Client: The target is a monooxygenase from Paracoccus: MQLIVRYTHADPATFRTAFDADAEDRGRNGLTLLQLWREDDGHSWALFQVGNPKAARDYLKGAAAVFAAQAGVTATDAHFVETV

The starting minibinder is: STAEYAKEKLREGLDEFDRLNGFKPSASIELLKEEDGKIIFKVKLASGEELEIDAIYKPDKRRPGHLAFGVVIDGADDDSKRLKLTILFKKFQ

Predicted complex (target, then binder):
Amino acid sequence: MQLIVRYTHADPATFRTAFDADAEDRGRNGLTLLQLWREDDGHSWALFQVGNPKAARDYLKGAAAVFAAQAGVTATDAHFVETV
Amino acid sequence: STAEYAKEKLREGLDEFDRLNGFKPSASIELLKEEDGKIIFKVKLASGEELEIDAIYKPDKRRPGHLAFGVVIDGADDDSKRLKLTILFKKFQ
């Protein structure tokens, strides 16, 4: 199971600093970064391996809000996907 | 307390939101529940609109002994309003 996320953010440097700092908290919730892309100055994409689907969903509903505040993220579009 | 701190910071942001929308600040904030790492508030804006706002917190790695906060806003009727409410994040920083 993987997680694909599109972030809308105000500032790419602020986003990247906070995103890198959040890696340990994500890891505790079963999210391992596979790839990070910048679409443009206002949007980034991340692909994660999901090791614990319940913890990852709970993280996105709650604790990810702390990351969003620090990263200047104003929208998160998240999709859990299965390999077919 | 953490709940009192969060409520104070939420008040500051909601008062600014009301002013930006042309209202006299009169938002009401009711504590619904406290959980570990989460405080749930019921909010009624000056417009009469009702929201649920969850204050999420964890230890701040950047400032030892401090808490880092985020908010989850439920019940806002569009993304523009949710964006305007992002002023609350600045009050928690």

Consultant: Every structure and outcome here is a computed prediction, with no lab measurement behind it.

Client: The first mutant pairs Ile56→Phe with Gly70→Ala. Binder Ile56, on strand 3, rests against target Gly62 and Val66, while binder Gly70, on strand 4, grazes target Ala65, Val66 and Ala69. Tell me whether this affects binding.

Consultant: It seems to: predicted binding weakens, and the binder has no reliable placement. Both substitutions add bulk facing a target helix, but either could be responsible. The starting sequence remains the best design so far.

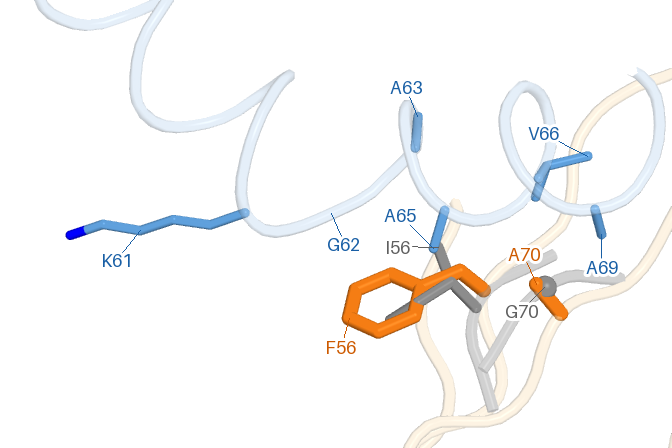
Ile56→Phe and Gly70→Ala near target Gly62, Ala65, Val66 and Ala69, with old side chains gray, new ones orange and target residues blue. Throughout, dashed lines are the polar contacts of just the one model drawn; only those that persist from model to model count as bonds in the text.

Client: Give me a call on Ile56→Val, Tyr57→Phe and Leu83→Phe: keep, cut, or indifferent? Binder Tyr57 brushes target Val66, and Leu83, on binder helix 2, leans on target Thr74.

Consultant: Cut; predicted binding worsens, and the docking is uncertain. Valine may fill less of the space against target Gly62 and Val66, though the lost hydroxyl at 57 or the new ring at 83 could also matter.

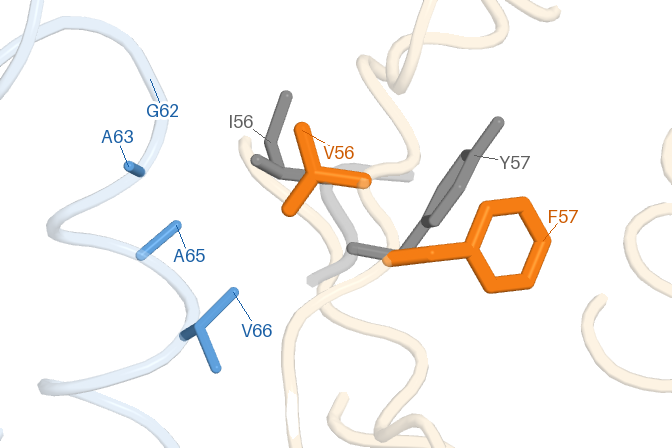
Ile56→Val and Tyr57→Phe, overlaid on the earlier pose beside target Gly62 and Val66.

Client: Is Gly70→Tyr with Val72→Trp likely to gain or lose affinity? Both old residues lie on strand 4 and only skim the target, Val72 at target Lys61, Gly62 and Ala65.

Consultant: It is predicted to lose affinity, with no dependable complex. Two large rings may be more than fits between this strand and the target helix.

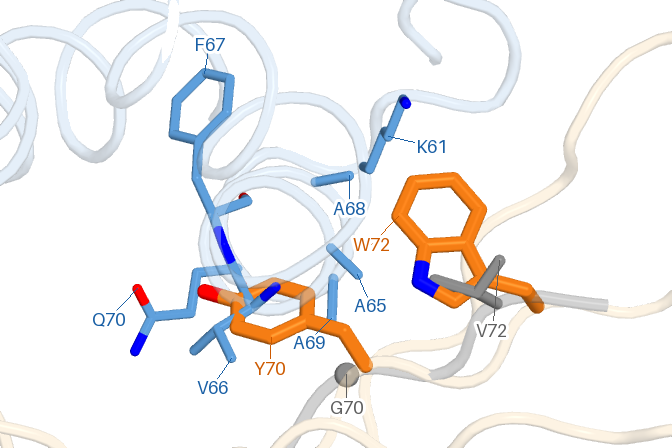
Gly70→Tyr and Val72→Trp on the earlier pose, with target Lys61, Ala65, Val66 and Ala69.

Client: Binder Lys61, in a loop, forms salt bridges with target Glu24 and Asp25 but sits near the like-charged target Arg28. Is binding preserved with Lys61→Tyr, Gly70→Pro and Leu83→Ser?

Consultant: No, predicted binding is reduced, and the new contacts are unresolved. Tyrosine cannot form salt bridges, proline tends to disrupt strands, and serine offers target Thr74 less nonpolar surface. Any of these might contribute.

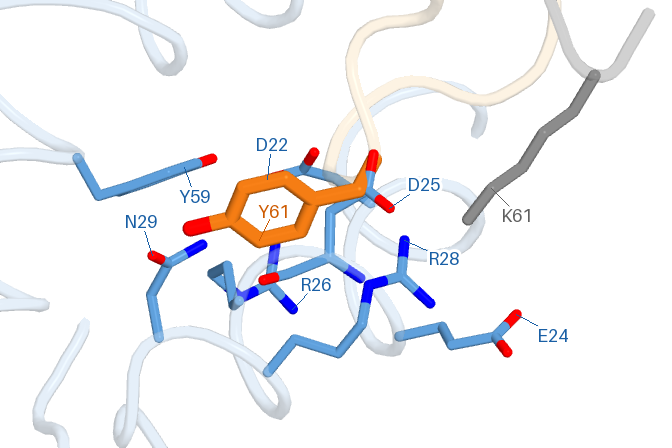
Lys61→Tyr on the earlier pose, with target Glu24, Asp25 and Arg28.

Client: What would you anticipate from Arg62→Val and Phe69→Lys? The loop arginine just reaches target Gln70, and the strand 4 phenylalanine grazes target Val66 and Ala69.

Consultant: A decline in predicted binding, with no settled arrangement. Lysine brings a charge toward nonpolar target residues, which may be costly, but its effect cannot be separated from losing the arginine.

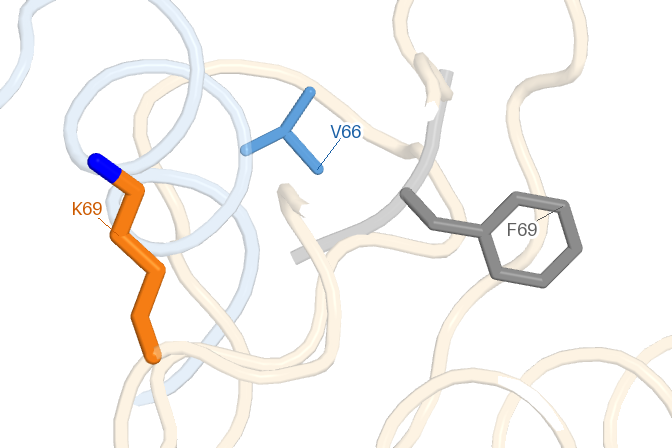
Phe69→Lys on the earlier pose, beside target Val66.

Client: Tell me whether Ile56→Tyr with Arg62→Asp affects binding. These replace the side chain resting on target Gly62 and Val66 and the one brushing target Gln70.

Consultant: It seems to: modelled binding weakens, and the binder's position is unclear. Reversing a charge beside binder Lys61 could make the loop less suited to the target's acidic patch, so this is no verdict on tyrosine alone.

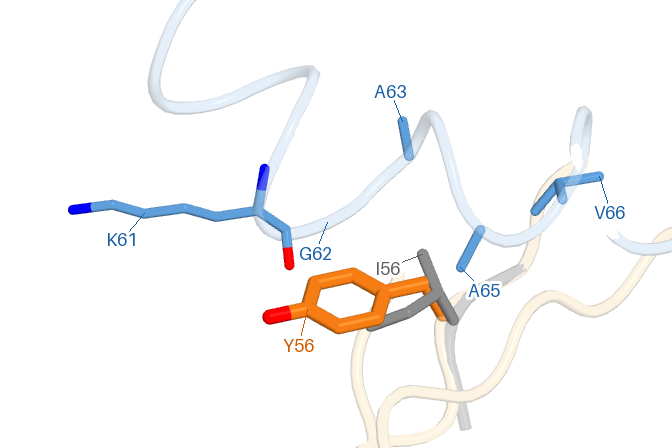
Ile56→Tyr on the earlier pose, with target Lys61, Gly62, Ala63 and Val66.

Client: Keep, cut, or indifferent on Ala68→Tyr with Thr86→Leu? Binder Ala68, on strand 4, lightly meets target Val66 and Gln70; Thr86, on helix 2, has no lasting target contact.

Consultant: Cut; computed binding worsens, and no trustworthy complex emerges. Tyrosine might crowd a spot where alanine fits, although the helix substitution could share the blame.

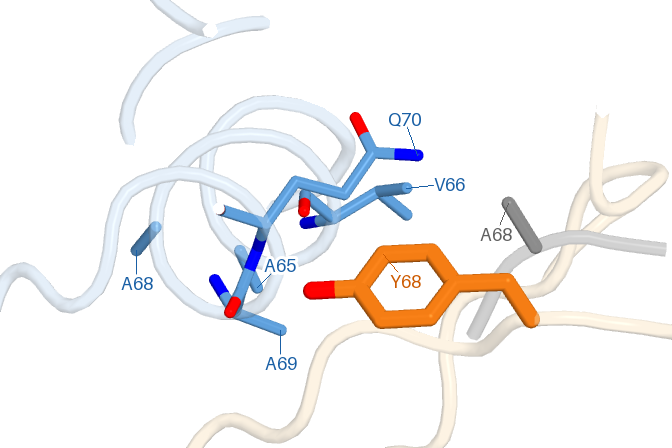
Ala68→Tyr on the earlier pose, with target Val66, Ala69 and Gln70.

Client: Assess whether Ile56→Tyr with His66→Lys gains or loses affinity. Unlike Ile56, with its hold on target Gly62 and Val66, this binder loop histidine makes no regular contact.

Consultant: It is expected to lose affinity. The docking is too uncertain to show why, and again the tyrosine comes with a second substitution.

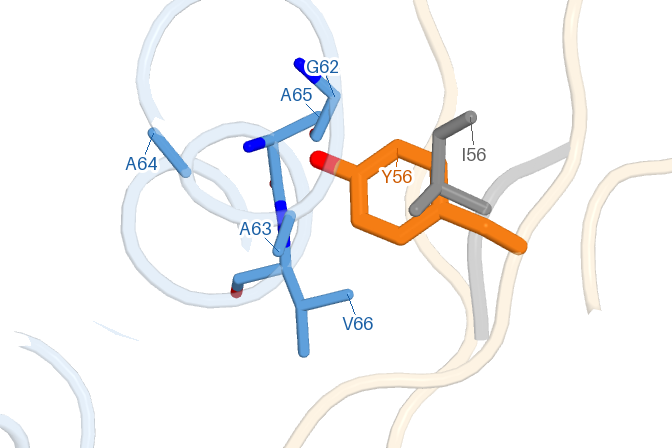
Ile56→Tyr on the earlier pose, along target Gly62 through Val66.

Client: Is binding preserved with Ser28→Thr on strand 1, plus Leu88→Phe and Phe89→His on helix 2? None of the old residues consistently touches the target.

Consultant: Yes, essentially preserved in the prediction. The new residues don't engage the target either, which probably explains the flat result. The substitutions are not carried forward.

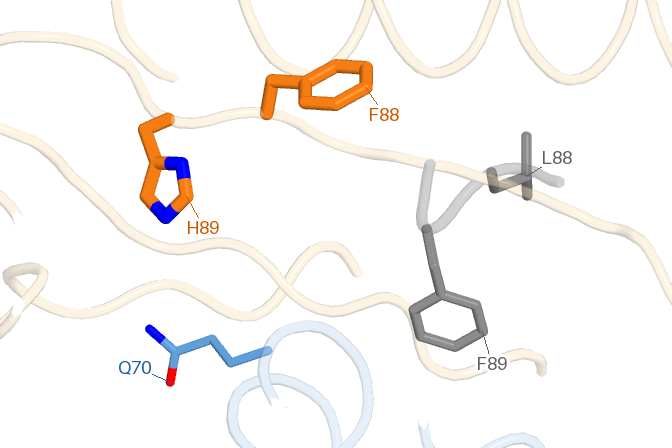
Phe89→His and Leu88→Phe near target Gln70, with the old binder overlaid on the new pose.

Client: What would you anticipate from Tyr57→Trp and Lys58→Ala on strand 3? Tyr57 grazes target Val66, while Lys58 lies against that valine and forms salt bridges with target Asp22 and Asp25.

Consultant: A predicted decline, without a reliable binding mode. Lysine supplies both a charged tip for the aspartates and a hydrocarbon stem for the valine. Losing those is a plausible cause, though tryptophan may contribute.

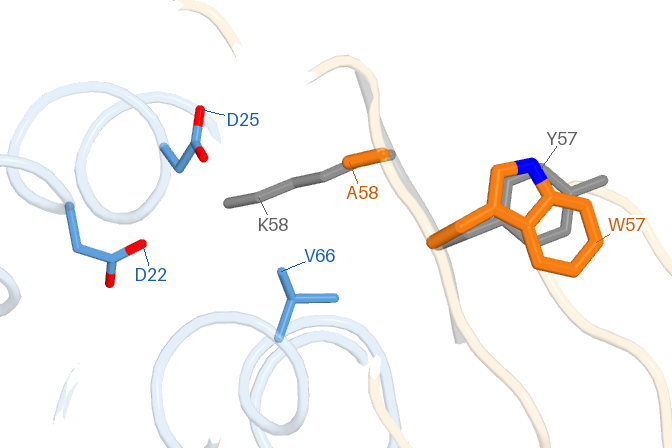
Lys58→Ala and Tyr57→Trp on the earlier pose, with target Asp22, Asp25 and Val66.

Client: Tell me whether Ile56→Met, Asp60→Gly and Leu83→Tyr affect binding. Binder Asp60, in a loop, skims target Gln70; Ile56 meets target Gly62 and Val66, and Leu83 meets target Thr74.

Consultant: They seem to: predicted binding weakens, and no placement is convincing. Glycine may loosen the loop between the binder's salt-bridging lysines, but two packing residues change too.

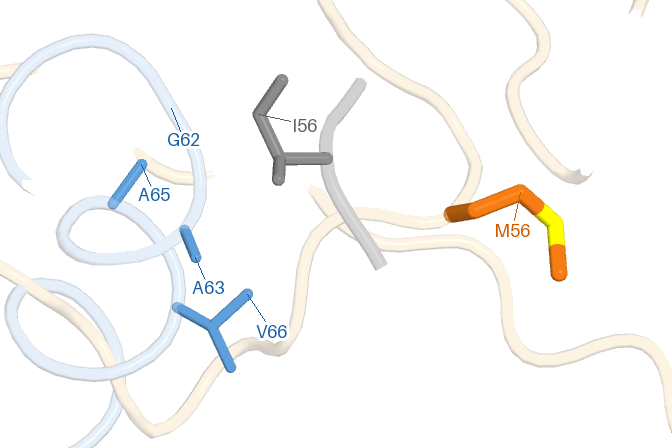
Ile56→Met on the earlier pose, with target Gly62, Ala65 and Val66.

Client: Give me a call on Asp78→Glu with Phe89→Arg. Both sit on binder helix 2, and neither holds a target contact.

Consultant: Keep; predicted binding improves greatly. Arg89 lies against target Ala68 and Ala69 and hydrogen bonds to the backbone of target Val73, in a loop. Its long stem can cover small nonpolar residues while its tip donates to a backbone carbonyl. Glu78 makes no lasting contact, so arginine is the likelier cause, though it isn't isolated. This becomes the best design so far, and both substitutions carry forward.

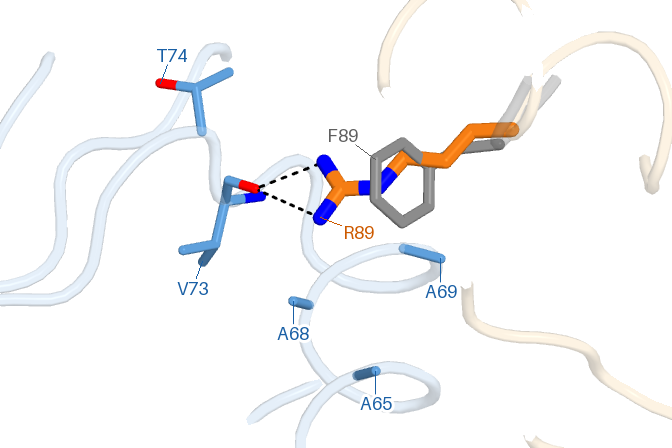
Phe89→Arg with target Ala68, Ala69 and Val73.

Client: In that design, binder Ile56 rests on target Gly62, Ala65 and Val66, and binder Arg62 on target Gln70. Is Ile56→Pro with Arg62→Ile likely to gain or lose affinity?

Consultant: It is predicted to lose a great deal, with no credible docking. Proline lacks the backbone hydrogen used in strand pairing and may distort strand 3, while isoleucine lacks arginine's reach.

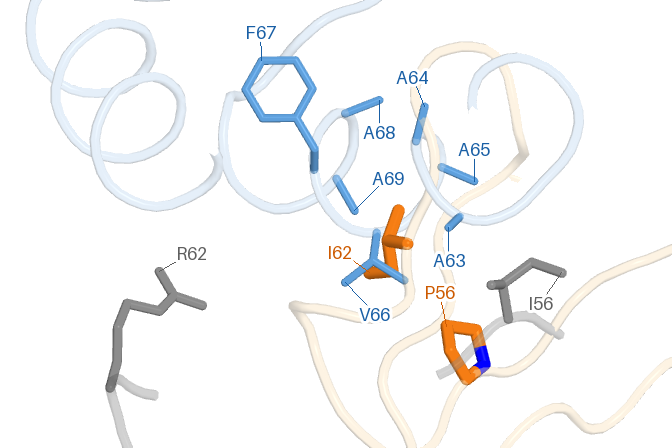
Ile56→Pro and Arg62→Ile on the earlier pose, along target Ala63 through Ala69.

Client: Is binding preserved with Asp18→Glu, Ser26→Pro and Ile56→Tyr? Binder Asp18, on helix 1, and Ser26, in a loop, make no regular target contact; Ile56 covers target Gly62, Ala65 and Val66.

Consultant: Preserved and greatly improved, by prediction. Tyr56 settles against target Gly62 and Ala63, whose small size may let a flat ring lie close to the helix. Glu18 and Pro26 stay out of the interface, though they could help the fold. The earlier Tyr56 mutants have different companion substitutions and lack Arg89, so context appears to matter. All three substitutions join the best design so far.

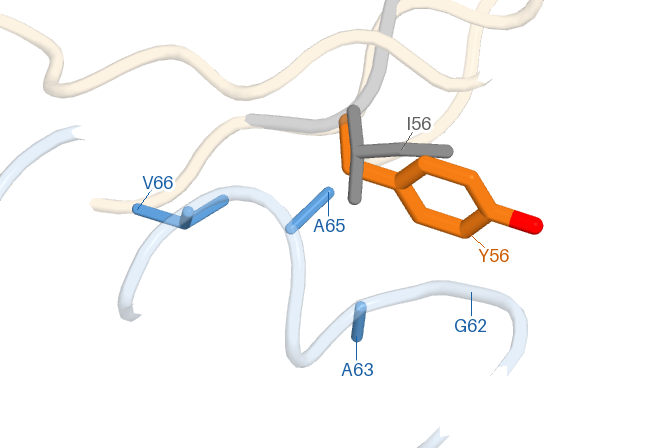
Ile56→Tyr with target Gly62, Ala63, Ala65 and Val66.

Client: What would you anticipate from Asp60→Tyr and Arg89→His? Binder Asp60 brushes target Gln70, while Arg89 now rests on target Ala69 and keeps its bond to the Val73 backbone.

Consultant: A steep decline in predicted binding, with the placement lost to uncertainty. Histidine is probably too short to reproduce arginine's hydrogen bond, though the loop tyrosine may also hurt.

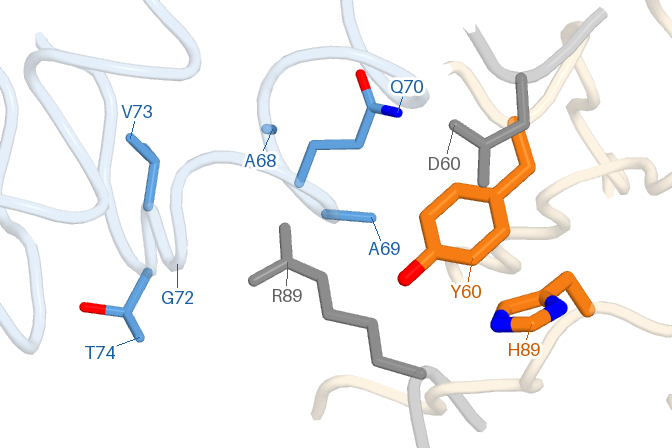
Arg89→His and Asp60→Tyr on the earlier pose, with target Ala69, Gln70 and Val73.

Client: Tell me whether Phe23→Leu, Lys44→Thr and Asp74→Glu affect binding. They lie in a binder loop, strand 2 and strand 4 respectively, all without sustained target contact.

Consultant: They seem to: computed binding weakens. The replacements don't engage the target either, so the contacts don't explain the loss.

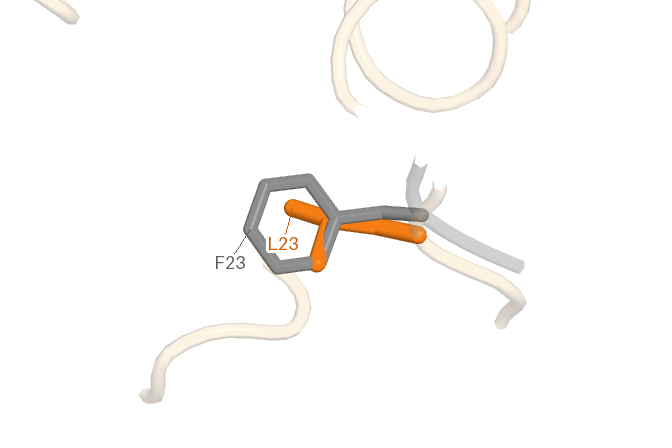
Phe23→Leu, with no target residue near enough to be drawn.

Client: Keep, cut, or indifferent on Tyr57→Ile, Phe69→Tyr and Arg89→Lys? Both old rings graze target Val66, Phe69 also grazes target Ala69, and Arg89 holds target Ala69 and Val73.

Consultant: Cut; predicted binding worsens sharply, and the binder shifts on the target. Tyr69 keeps the light contacts, but Ile57 and Lys89 make none that last. Lysine retains the positive charge, which suggests that arginine's reach and broad hydrogen-bonding tip matter more than charge alone, although the other substitutions cloud the comparison.

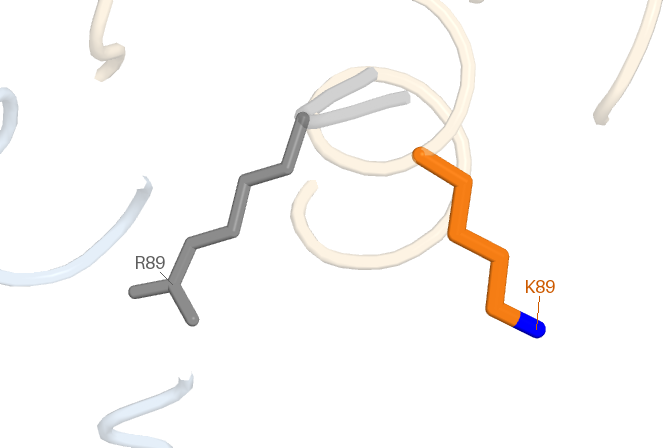
Arg89→Lys, with the old binder overlaid on the new pose and no target residue close enough to draw.

Client: Assess Ala68→Ser with Arg89→Ser for affinity. Binder Ala68 skims target Val66 and Gln70, and Arg89 spans target Ala69 and the Val73 backbone.

Consultant: It is expected to lose a lot. Ser68 gains a hydrogen bond and closer packing with target Gln70, but Ser89 has no hold on the target. The new bond apparently cannot make up for the missing arginine.

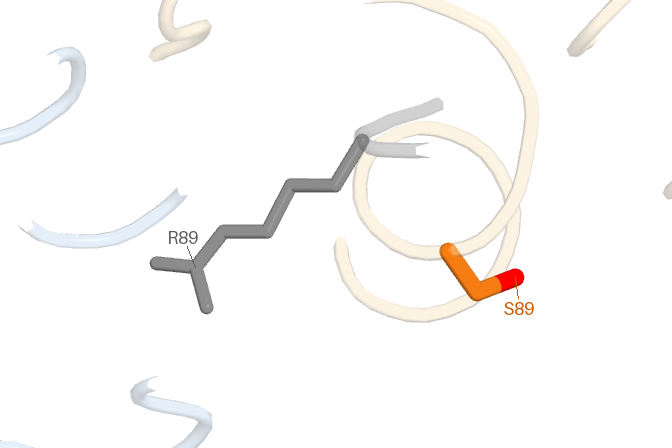
Arg89→Ser, with the old binder overlaid on the new pose and no target residue within drawing range.

Client: Is binding preserved with Tyr57→Phe, Phe69→Leu and Arg82→Gln? Binder Tyr57 brushes target Val66, Phe69 brushes target Val66 and Ala69, and Arg82, on helix 2, has no consistent contact.

Consultant: No, predicted binding is greatly reduced, and the docking is unreliable even with Arg89 present. Such light contacts don't account for a loss this large; these residues may help maintain the binder's own shape.

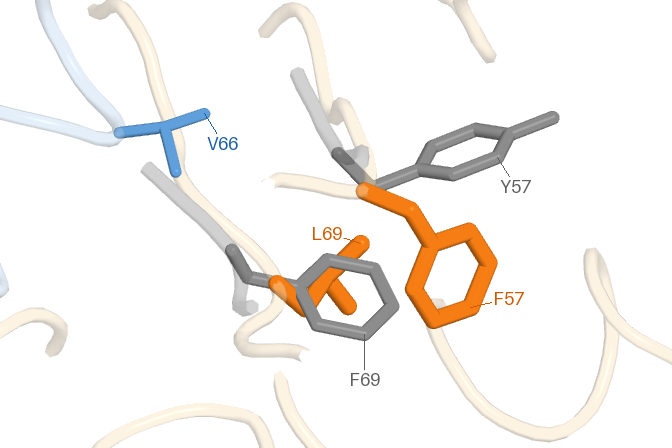
Tyr57→Phe and Phe69→Leu on the earlier pose, beside target Val66.

Client: Which design is best overall?

Consultant: The one combining Asp78→Glu and Phe89→Arg with Asp18→Glu, Ser26→Pro and Ile56→Tyr. Its interface is modelled with confidence, and it is predicted to bind far better than the start. Its sequence is: STAEYAKEKLREGLDEFERLNGFKPPASIELLKEEDGKIIFKVKLASGEELEIDAYYKPDKRRPGHLAFGVVIDGADEDSKRLKLTILRKKFQ

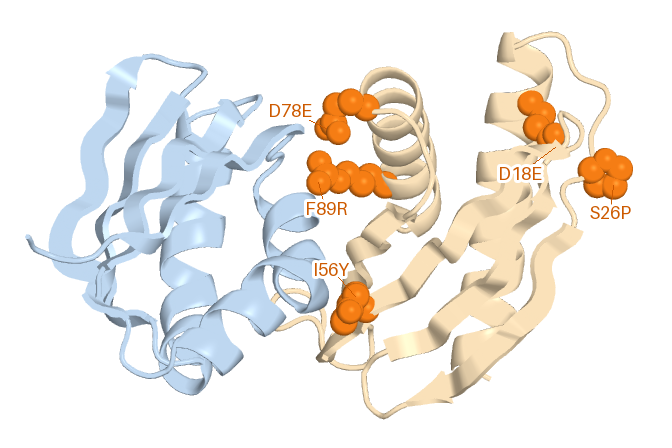
The whole final complex, with the target pale blue, the binder pale orange and side chains that differ from the start as orange spheres.

Client: So what does this target want from a binder?

Consultant: The predictions favor an interface carried by binder positions 56, 58, 61 and 89. At 56, they favor tyrosine lying against target Gly62 and Ala63, at least alongside the other retained substitutions. At 58 and 61, they favor positive side chains facing the acidic patch: Lys58 pairs with target Asp22 and Asp25 while covering Val66, and binder Lys61 pairs with target Glu24. At 89, they favor arginine, long enough to cross target Ala69 and hydrogen bond to the Val73 backbone.

They disfavor mutants that replace that arginine with histidine, lysine or serine, remove either lysine, put proline in the contacting strands, or add large rings at binder positions 68, 70 and 72. Binder Tyr57 and Phe69 also look worth keeping despite their light contacts. Because every mutant combines substitutions, each of these single-position preferences remains an inference.